Substitutions in an antibody Fv against a Snodgrassella DUF2158 domain-containing protein

Target, the DUF2158 domain-containing protein: MNYPNGDEIRAGDILGLEGGMTGLVLCSFDSKDYLPEFDYEFWIDTCKTGIMVDTDVAGLIHYSEPNSNFKLLKRKSKNSLNTSVF

Starting Fv, with heavy (HC) and light (LC) chains each numbered sequentially: VH: QVQLQESGPGLVKPSETLSLTCTVSGSSLRRFVVHWVRQPPGKGLEGLGVIWANGRTDYNSALMSRVTISKDNSKSQVSLKMSSLTAADTAVYYCARFIGPLGMDVWGQGTTVTVSS VL: DIQMTQSPSSLSASLGDRVTISCSASQGISNYLNWYQQKPDGTVKLLIYYASNLFSGVPSRFSGSGSGTDYTLTISSLQPEDIATYYCQQSNSFPYTFGGGTKLEIK

Predicted structure:
Amino acid sequence: MNYPNGDEIRAGDILGLEGGMTGLVLCSFDSKDYLPEFDYEFWIDTCKTGIMVDTDVAGLIHYSEPNSNFKLLKRKSKNSLNTSVF
Amino acid sequence: QVQLQESGPGLVKPSETLSLTCTVSGSSLRRFVVHWVRQPPGKGLEGLGVIWANGRTDYNSALMSRVTISKDNSKSQVSLKMSSLTAADTAVYYCARFIGPLGMDVWGQGTTVTVSS
Amino acid sequence: DIQMTQSPSSLSASLGDRVTISCSASQGISNYLNWYQQKPDGTVKLLIYYASNLFSGVPSRFSGSGSGTDYTLTISSLQPEDIATYYCQQSNSFPYTFGGGTKLEIK
């Protein structure tokens, strides 16, 4: 899954979303790219494709389709992030 | 496993305030979006409102003057309060976790509330 | 608010039958359409999300289809444990509204 400009969405990205909402990309199922504490094996059977985002307003959101509102705000190293296991 | 369990009084009187609790186990409530949904006898499901992960709330417009949803992350509890009860508020009340676009992937078992004098 | 219209309101079918239930939205919902099963004891479970994705642990005889405003739940071969009421719900925009339900009975 990519940003509107064609760049690949990566685990550890901070996304801008509609309405000023922001979120941390926990996982890209499409590329098997996920944060160390993300329970990929639990979520892959349910979500299959797309990305899982931990948002400040709506909590967890699974996006199975690209969104024109996706905006890369910051890219963080996966090793520098503290995440909850899912 | 994430689990939700509703609790509250089974019987309440008209004009009183209903107070229900949804207890969340198996994960941190901080990341949860929780909906309250009810079902009157013989009728369909009706959304009452939502508390978002950051603590913001949105309510069913028909009920918003009577309904308050709050949460206590330290107790892993979400509360529903509904004032000015009438017989029309008799229903099974559910709490459910919402994950968009998965929908409501975990539901409580429901709690029956009867409003009767 | 987006209105969800479900049909039929009740349905009686024989074991092994193919069953279809329809759900129509008052405006496009971009496949943000979920299906729930409510057993007679009141237990509610997610079956299908995002119009066509089978939730984990749901039998493969359940499937969802549709787009835009019109969506369908299909049970390919009706089993005794499928006695339930089925609800669609849109999750495109708040409030996330439910259809009126379809009560499924076995002859």

All structures and effects described here come from computation, and none has been measured experimentally.

Variant 1. The HC Asn54Phe variant is predicted to lose affinity. In the starting design, this CDR-H2 asparagine packs against target Val57. With phenylalanine, the complex cannot be modelled with confidence, so there are no new contacts to compare. A hydrophobic ring might seem a natural partner for valine, but it may be too bulky for this spot. The starting design remains the working design.

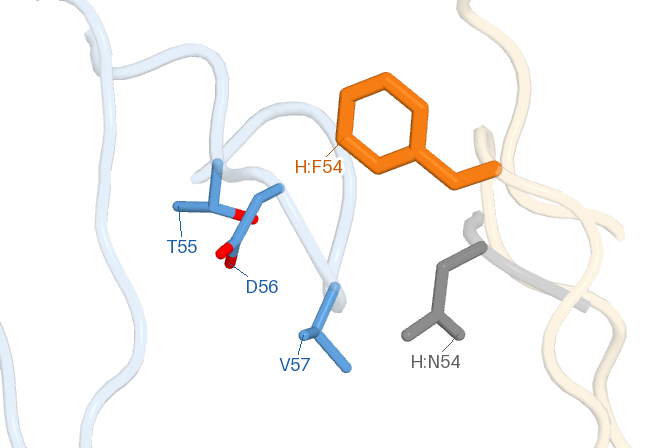
HC Asn54Phe near target Thr55, Asp56 and Val57, with the old side chain in gray, the new one in orange and target residues in blue. Dashes in these pictures mark polar contacts in a single prediction; the text goes by what most predictions agree on, which may be fewer bonds.

Variant 2. The binder is altered by HC Gly100Ile. Its predicted grip on the target tightens greatly. The CDR-H3 glycine offers only a backbone hydrogen bond to the backbone of target His62. Isoleucine keeps that bond, adds one to the backbone of target Leu60 and packs against target Ile61. These target residues lie in a strand, and β-branched side chains favor an extended backbone, so isoleucine probably steadies the pairing while also burying hydrophobic surface. Elsewhere, HC Asn54 gains a backbone hydrogen bond with target Asp56, and HC Leu102 settles against target Trp43. This becomes the working design.

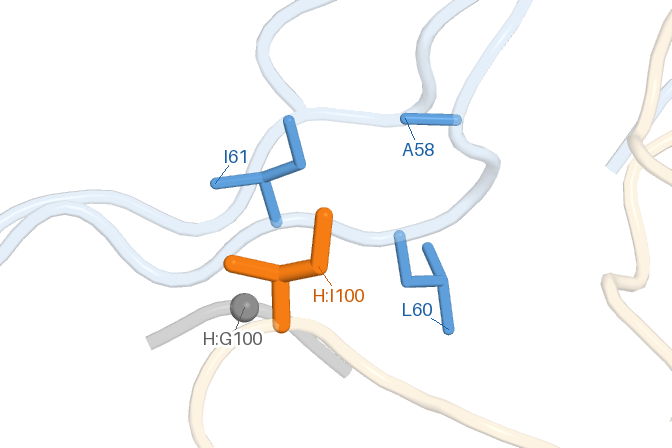
HC Gly100Ile with target Ala58, Leu60 and Ile61.

Variant 3. Relative to the working design, HC Trp52Asp + HC Ile100Phe makes the Fv a far poorer predicted binder. Trp52, in CDR-H2, only grazes target Val57 and Ala58, whereas Ile100 pairs with the target strand and rests on its Ile61. No reliable placement emerges for the variant. Aspartate brings charge toward nonpolar residues, and phenylalanine may fit the strand less well, but either or both could be responsible. Neither is kept.

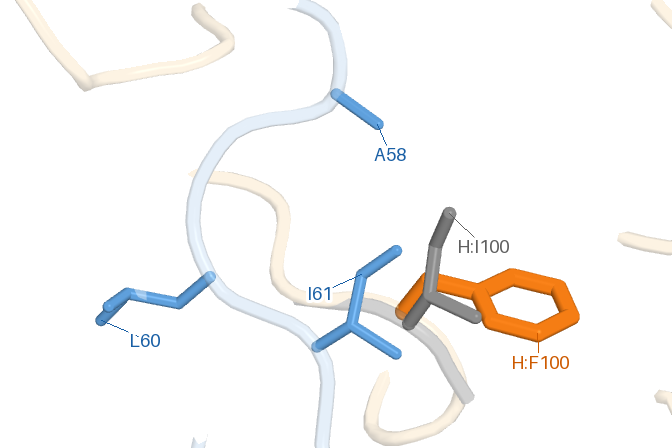
HC Ile100Phe with target Ala58, Leu60 and Ile61.

Variant 4. The HC Val33Asp variant suffers a large loss of predicted affinity. Val33, in CDR-H1, packs against Ala58 in a target loop, and with aspartate the binding mode becomes uncertain. A carboxylate pressed against an alanine methyl group would give up water without finding a polar partner, which plausibly explains the loss. Valine stays.

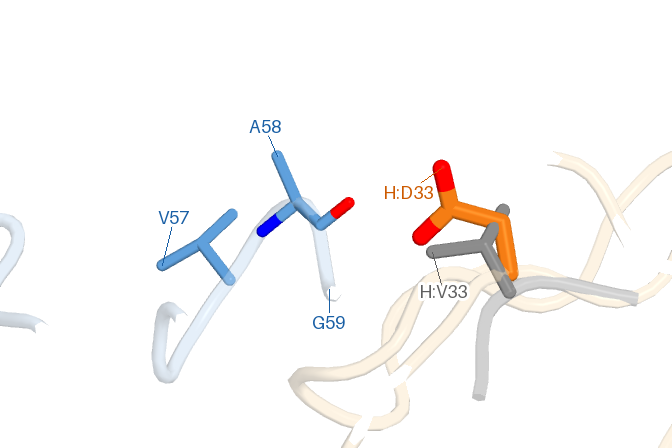
HC Val33Asp laid onto the earlier design's pose, with target Val57, Ala58 and Gly59.

Variant 5. The binder is altered by HC Arg30Leu + HC Arg31Ile. Its modelled grip loosens sharply. In CDR-H1, Arg30 has no lasting contact with the target, and its leucine replacement just brushes target Asp54 and Phe86. Arg31 lies against target Asp54, while isoleucine there makes no steady contact. Removing positive charge beside an acidic patch is a likely cost, although the substitutions are not tested separately. The working design is unchanged.

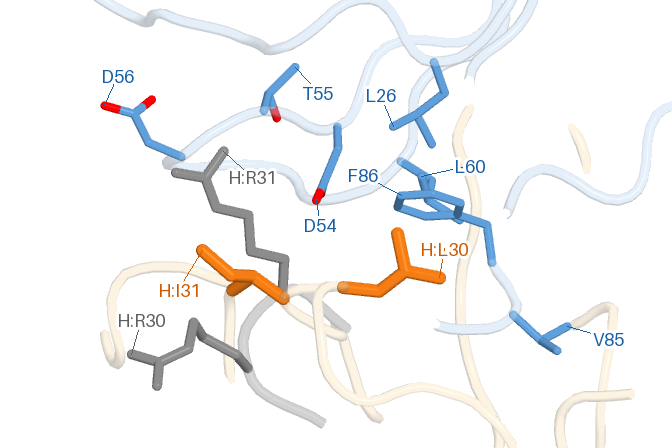
HC Arg30Leu + HC Arg31Ile with target residues including Asp54, Asp56 and Phe86.

Variant 6. Relative to the working design, HC Ser28Leu + HC Leu102Ile gives a roughly equivalent predicted binder. Ser28, in CDR-H1, skims Ser84, Val85 and Phe86 at the target's C-terminus, and leucine skims only Ser84. In CDR-H3, isoleucine packs against target Trp43 as Leu102 does, consistent with their similar size and hydrophobicity. HC Arg31 picks up contact with target Phe86, without an evident net benefit. The pair is not carried forward.

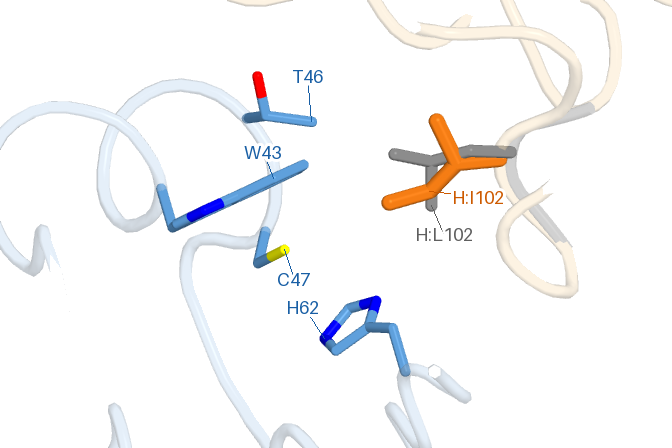
HC Leu102Ile with target Trp43, Thr46, Cys47 and His62.

Variant 7. The HC Arg97Met variant is expected to lose affinity. Arg97, at the base of CDR-H3, makes marginal contact with target Trp43 and Leu60, and methionine holds no steady contact at all. CDR-H1 meanwhile gains interactions: HC Leu29 packs against target Leu26, HC Arg30 against target Leu60, and the HC Arg31 backbone hydrogen-bonds to target Asp54. These contacts do not account for the loss. A polar residue at 97 may help to hold the neighboring loops in shape. Arginine is retained.

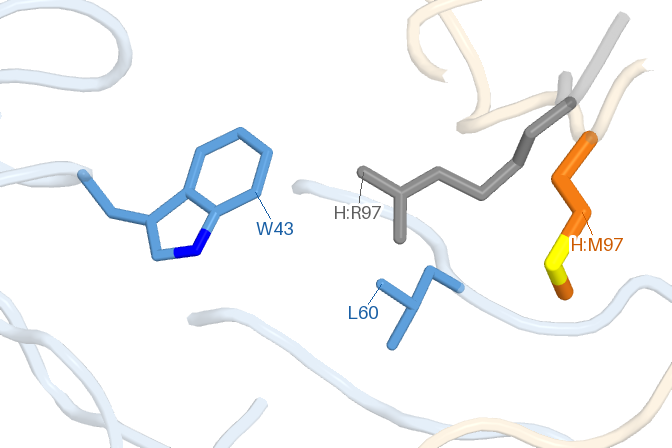
HC Arg97Met with target Trp43 and Leu60.

Variant 8. The binder is altered by HC Arg31Tyr + HC Ile100Gln. Its computed grip weakens greatly. Tyrosine keeps the arginine's contact with target Asp54 and extends to target Ser84 and Phe86, though it carries no positive charge. Glutamine still lies against target Ile61 and bonds to the His62 backbone, but the backbone bond to target Leu60 disappears. HC Ala53 also loses its packing against target Val57. Weaker strand pairing is a reasonable explanation, but the loss of Arg31 may contribute too. Both substitutions are dropped.

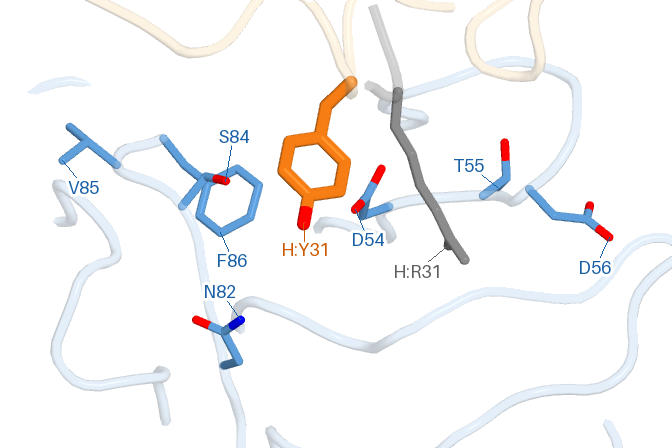
HC Arg31Tyr with target residues including Asp54, Ser84 and Phe86.

Variant 9. Relative to the working design, HC Asn54Asp + HC Arg97His makes the Fv a better predicted binder. Aspartate, close to asparagine in shape, preserves the backbone hydrogen bond with target Asp56 and the packing against target Val57. Histidine keeps a faint contact with target Leu60 and no longer reaches Trp43. The new interactions arise elsewhere: HC Gln1 meets target Phe42, and the LC Leu54 backbone hydrogen-bonds to target Thr46. The Fv may be seated slightly differently against the target helix, but the gain cannot be assigned to either substitution. Both enter the working design.

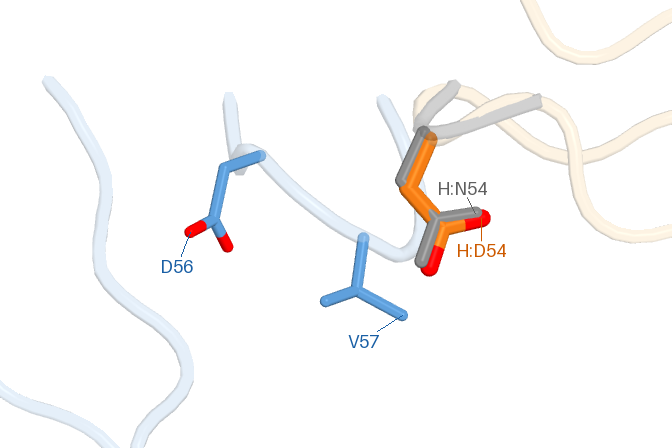
HC Asn54Asp with target Asp56 and Val57.

Variant 10. The LC Tyr49Phe variant keeps about the same predicted affinity. Tyr49, a framework residue just before CDR-L2, hydrogen-bonds to the backbone of target Thr46. Phenylalanine lacks the hydroxyl and packs against that threonine instead. HC Leu102 also reaches target Thr46, while the bond from LC Leu54 to it is lost. Added packing seems to offset the missing hydrogen bonds, suggesting that the hydroxyl is dispensable. The working design stays as it is.

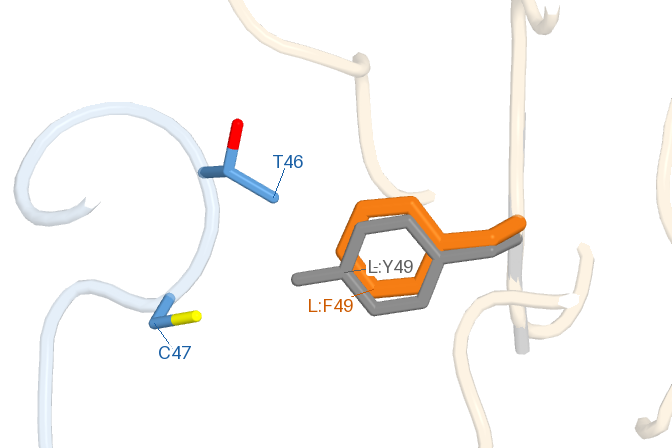
LC Tyr49Phe with target Thr46 and Cys47.

Variant 11. The binder is altered by HC Ser27Ala + HC Asp54Thr. Its predicted grip becomes much looser. Ser27, in CDR-H1, has no stable target contact, whereas Asp54 bonds to the backbone of target Asp56 and packs against Val57. The variant yields no trustworthy model of the complex. Threonine is the more obvious suspect, since β-branching can strain a turn that accommodates asparagine or aspartate, but an effect of alanine on CDR-H1 cannot be excluded. Neither is adopted.

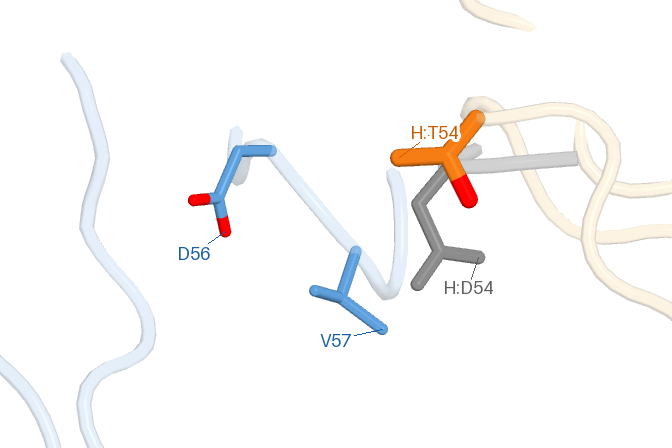
HC Asp54Thr with target Asp56 and Val57.

Variant 12. Relative to the working design, LC Tyr49Ser makes the Fv a stronger predicted binder. Serine gives up the tyrosine's hydrogen bond to the backbone of target Thr46 and scarcely reaches that residue. CDR-H3, however, engages more fully: HC Ile99 now packs against target Met52, HC Leu102 against target His62 and HC Asp105 against target Trp43. HC Gln1 leaves target Phe42. Since phenylalanine at LC 49 makes little difference, the benefit probably comes from removing the ring and letting the target helix settle more snugly. This becomes the working design.

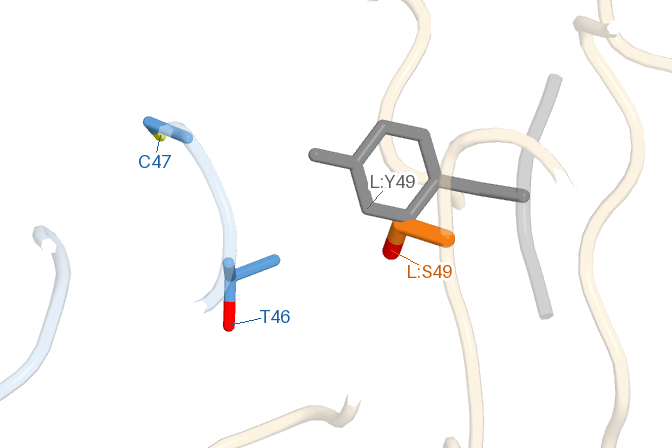
LC Tyr49Ser with target Thr46 and Cys47.

Variant 13. The HC Asp54Ser variant holds its predicted affinity roughly level. In the current working design, Asp54 simply packs against target Val57. Serine does so too and adds backbone hydrogen bonds with target Asp56 and Val57, but HC Ala53 loses its packing against Val57. The changes appear to balance, suggesting that this position needs no negative charge and accepts a small, unbranched polar residue. Aspartate is retained.

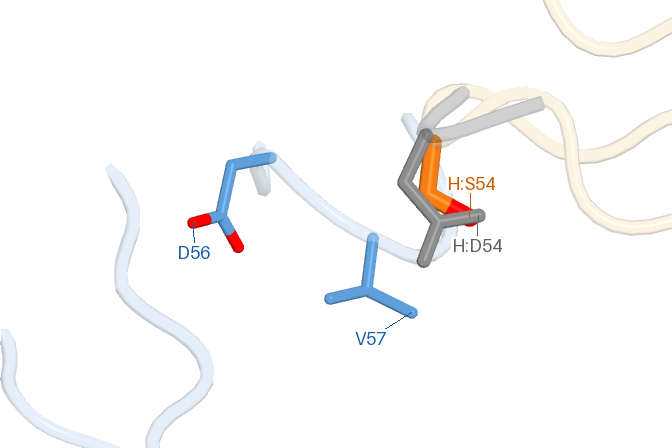
HC Asp54Ser with target Asp56 and Val57.

Variant 14. The binder is altered by LC Phe55Leu. Its modelled grip is essentially unchanged. Phe55, in CDR-L2, lies against the aromatic Phe42 and Trp43 of the target helix, while leucine contacts Thr46 along the same helix. HC His97 now packs against target Leu60, and HC Leu102 against target Cys47. This redistributed packing may compensate for the lost aromatic contacts. Phenylalanine stays in the working design.

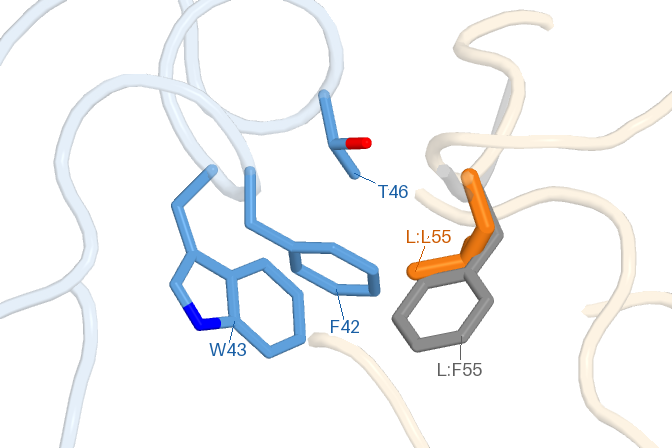
LC Phe55Leu with target Phe42, Trp43 and Thr46.

Variant 15. Relative to the working design, HC Leu102Phe makes the Fv a much weaker predicted binder. Leucine sits against target Trp43 and His62, and phenylalanine reaches Thr46 and Cys47 as well. LC Phe55 gains packing against target Thr46, and LC Ser56 forms hydrogen bonds with target Phe42 and Thr46. However, HC Ile99 loses target Met52, HC Asp105 loses target Trp43, and LC Tyr50 loses its hydrogen bond to target His62. The larger ring probably acts as a wedge, adding contacts along the helix at the expense of the central fit. Leucine is kept.

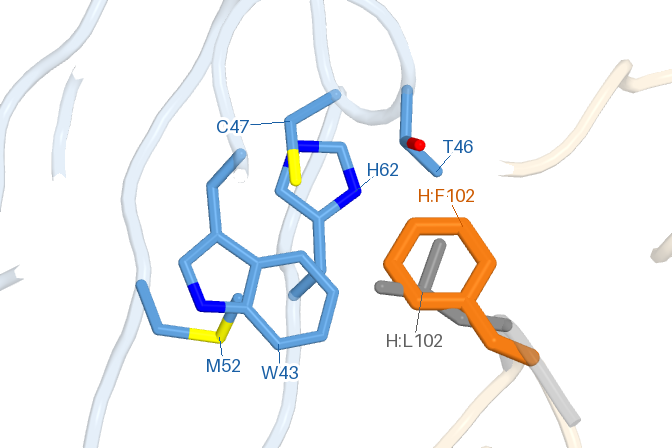
HC Leu102Phe with target Trp43, Thr46, Cys47, Met52 and His62.

The best design overall is variant 12, which carries HC Asn54Asp + HC Arg97His + HC Gly100Ile + LC Tyr49Ser. Its interface is modelled with confidence, and it is predicted to bind far better than the starting Fv.

Final sequence: VH: QVQLQESGPGLVKPSETLSLTCTVSGSSLRRFVVHWVRQPPGKGLEGLGVIWADGRTDYNSALMSRVTISKDNSKSQVSLKMSSLTAADTAVYYCAHFIIPLGMDVWGQGTTVTVSS VL: DIQMTQSPSSLSASLGDRVTISCSASQGISNYLNWYQQKPDGTVKLLISYASNLFSGVPSRFSGSGSGTDYTLTISSLQPEDIATYYCQQSNSFPYTFGGGTKLEIK

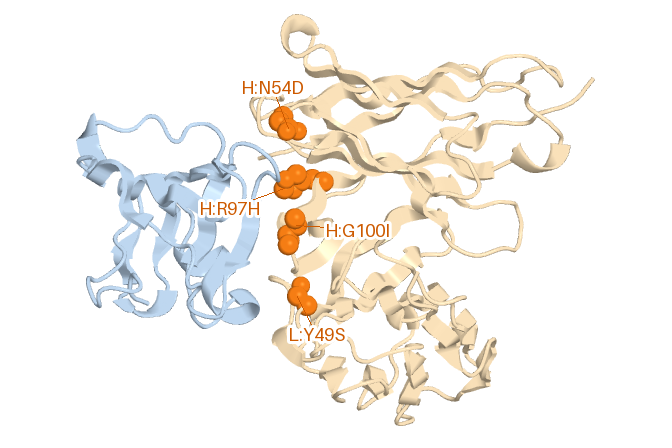
The final complex, with the target in pale blue, the binder in pale orange and side chains that differ from the start as orange spheres.

The predictions favor a binder that pairs its CDR-H3 backbone with the target's Leu60 to His62 strand and surrounds that pairing with aliphatic side chains. Isoleucine at HC 100 gives the clearest gain, covering target Ile61. Beside it, HC Ile99 covers target Trp43, Met52 and Leu60, and HC Pro101 rests on target His62. HC 102 suits a residue of leucine's size against target Trp43 and His62.

At the target's Val57 and Ala58, the models favor nonpolar contact from HC Val33, Trp52 and Ala53, with a compact polar residue such as aspartate, asparagine or serine at HC 54. Along the target helix, they favor a small residue at LC 49 and a hydrophobic one, phenylalanine or leucine, at LC 55. LC Asn53 and Leu54 hydrogen-bond to target Thr46, and LC Tyr50 to target His62.

The substitutions to avoid, on these predictions, are aspartate at HC 33, phenylalanine at HC 54 or 102, and methionine at HC 97. Replacing HC Arg31, Trp52 or Ile100, or placing threonine at HC 54, also looks risky, although each was tried only alongside another substitution. Extra contacts around the rim are not favored when they cost the central strand pairing or the packing around it.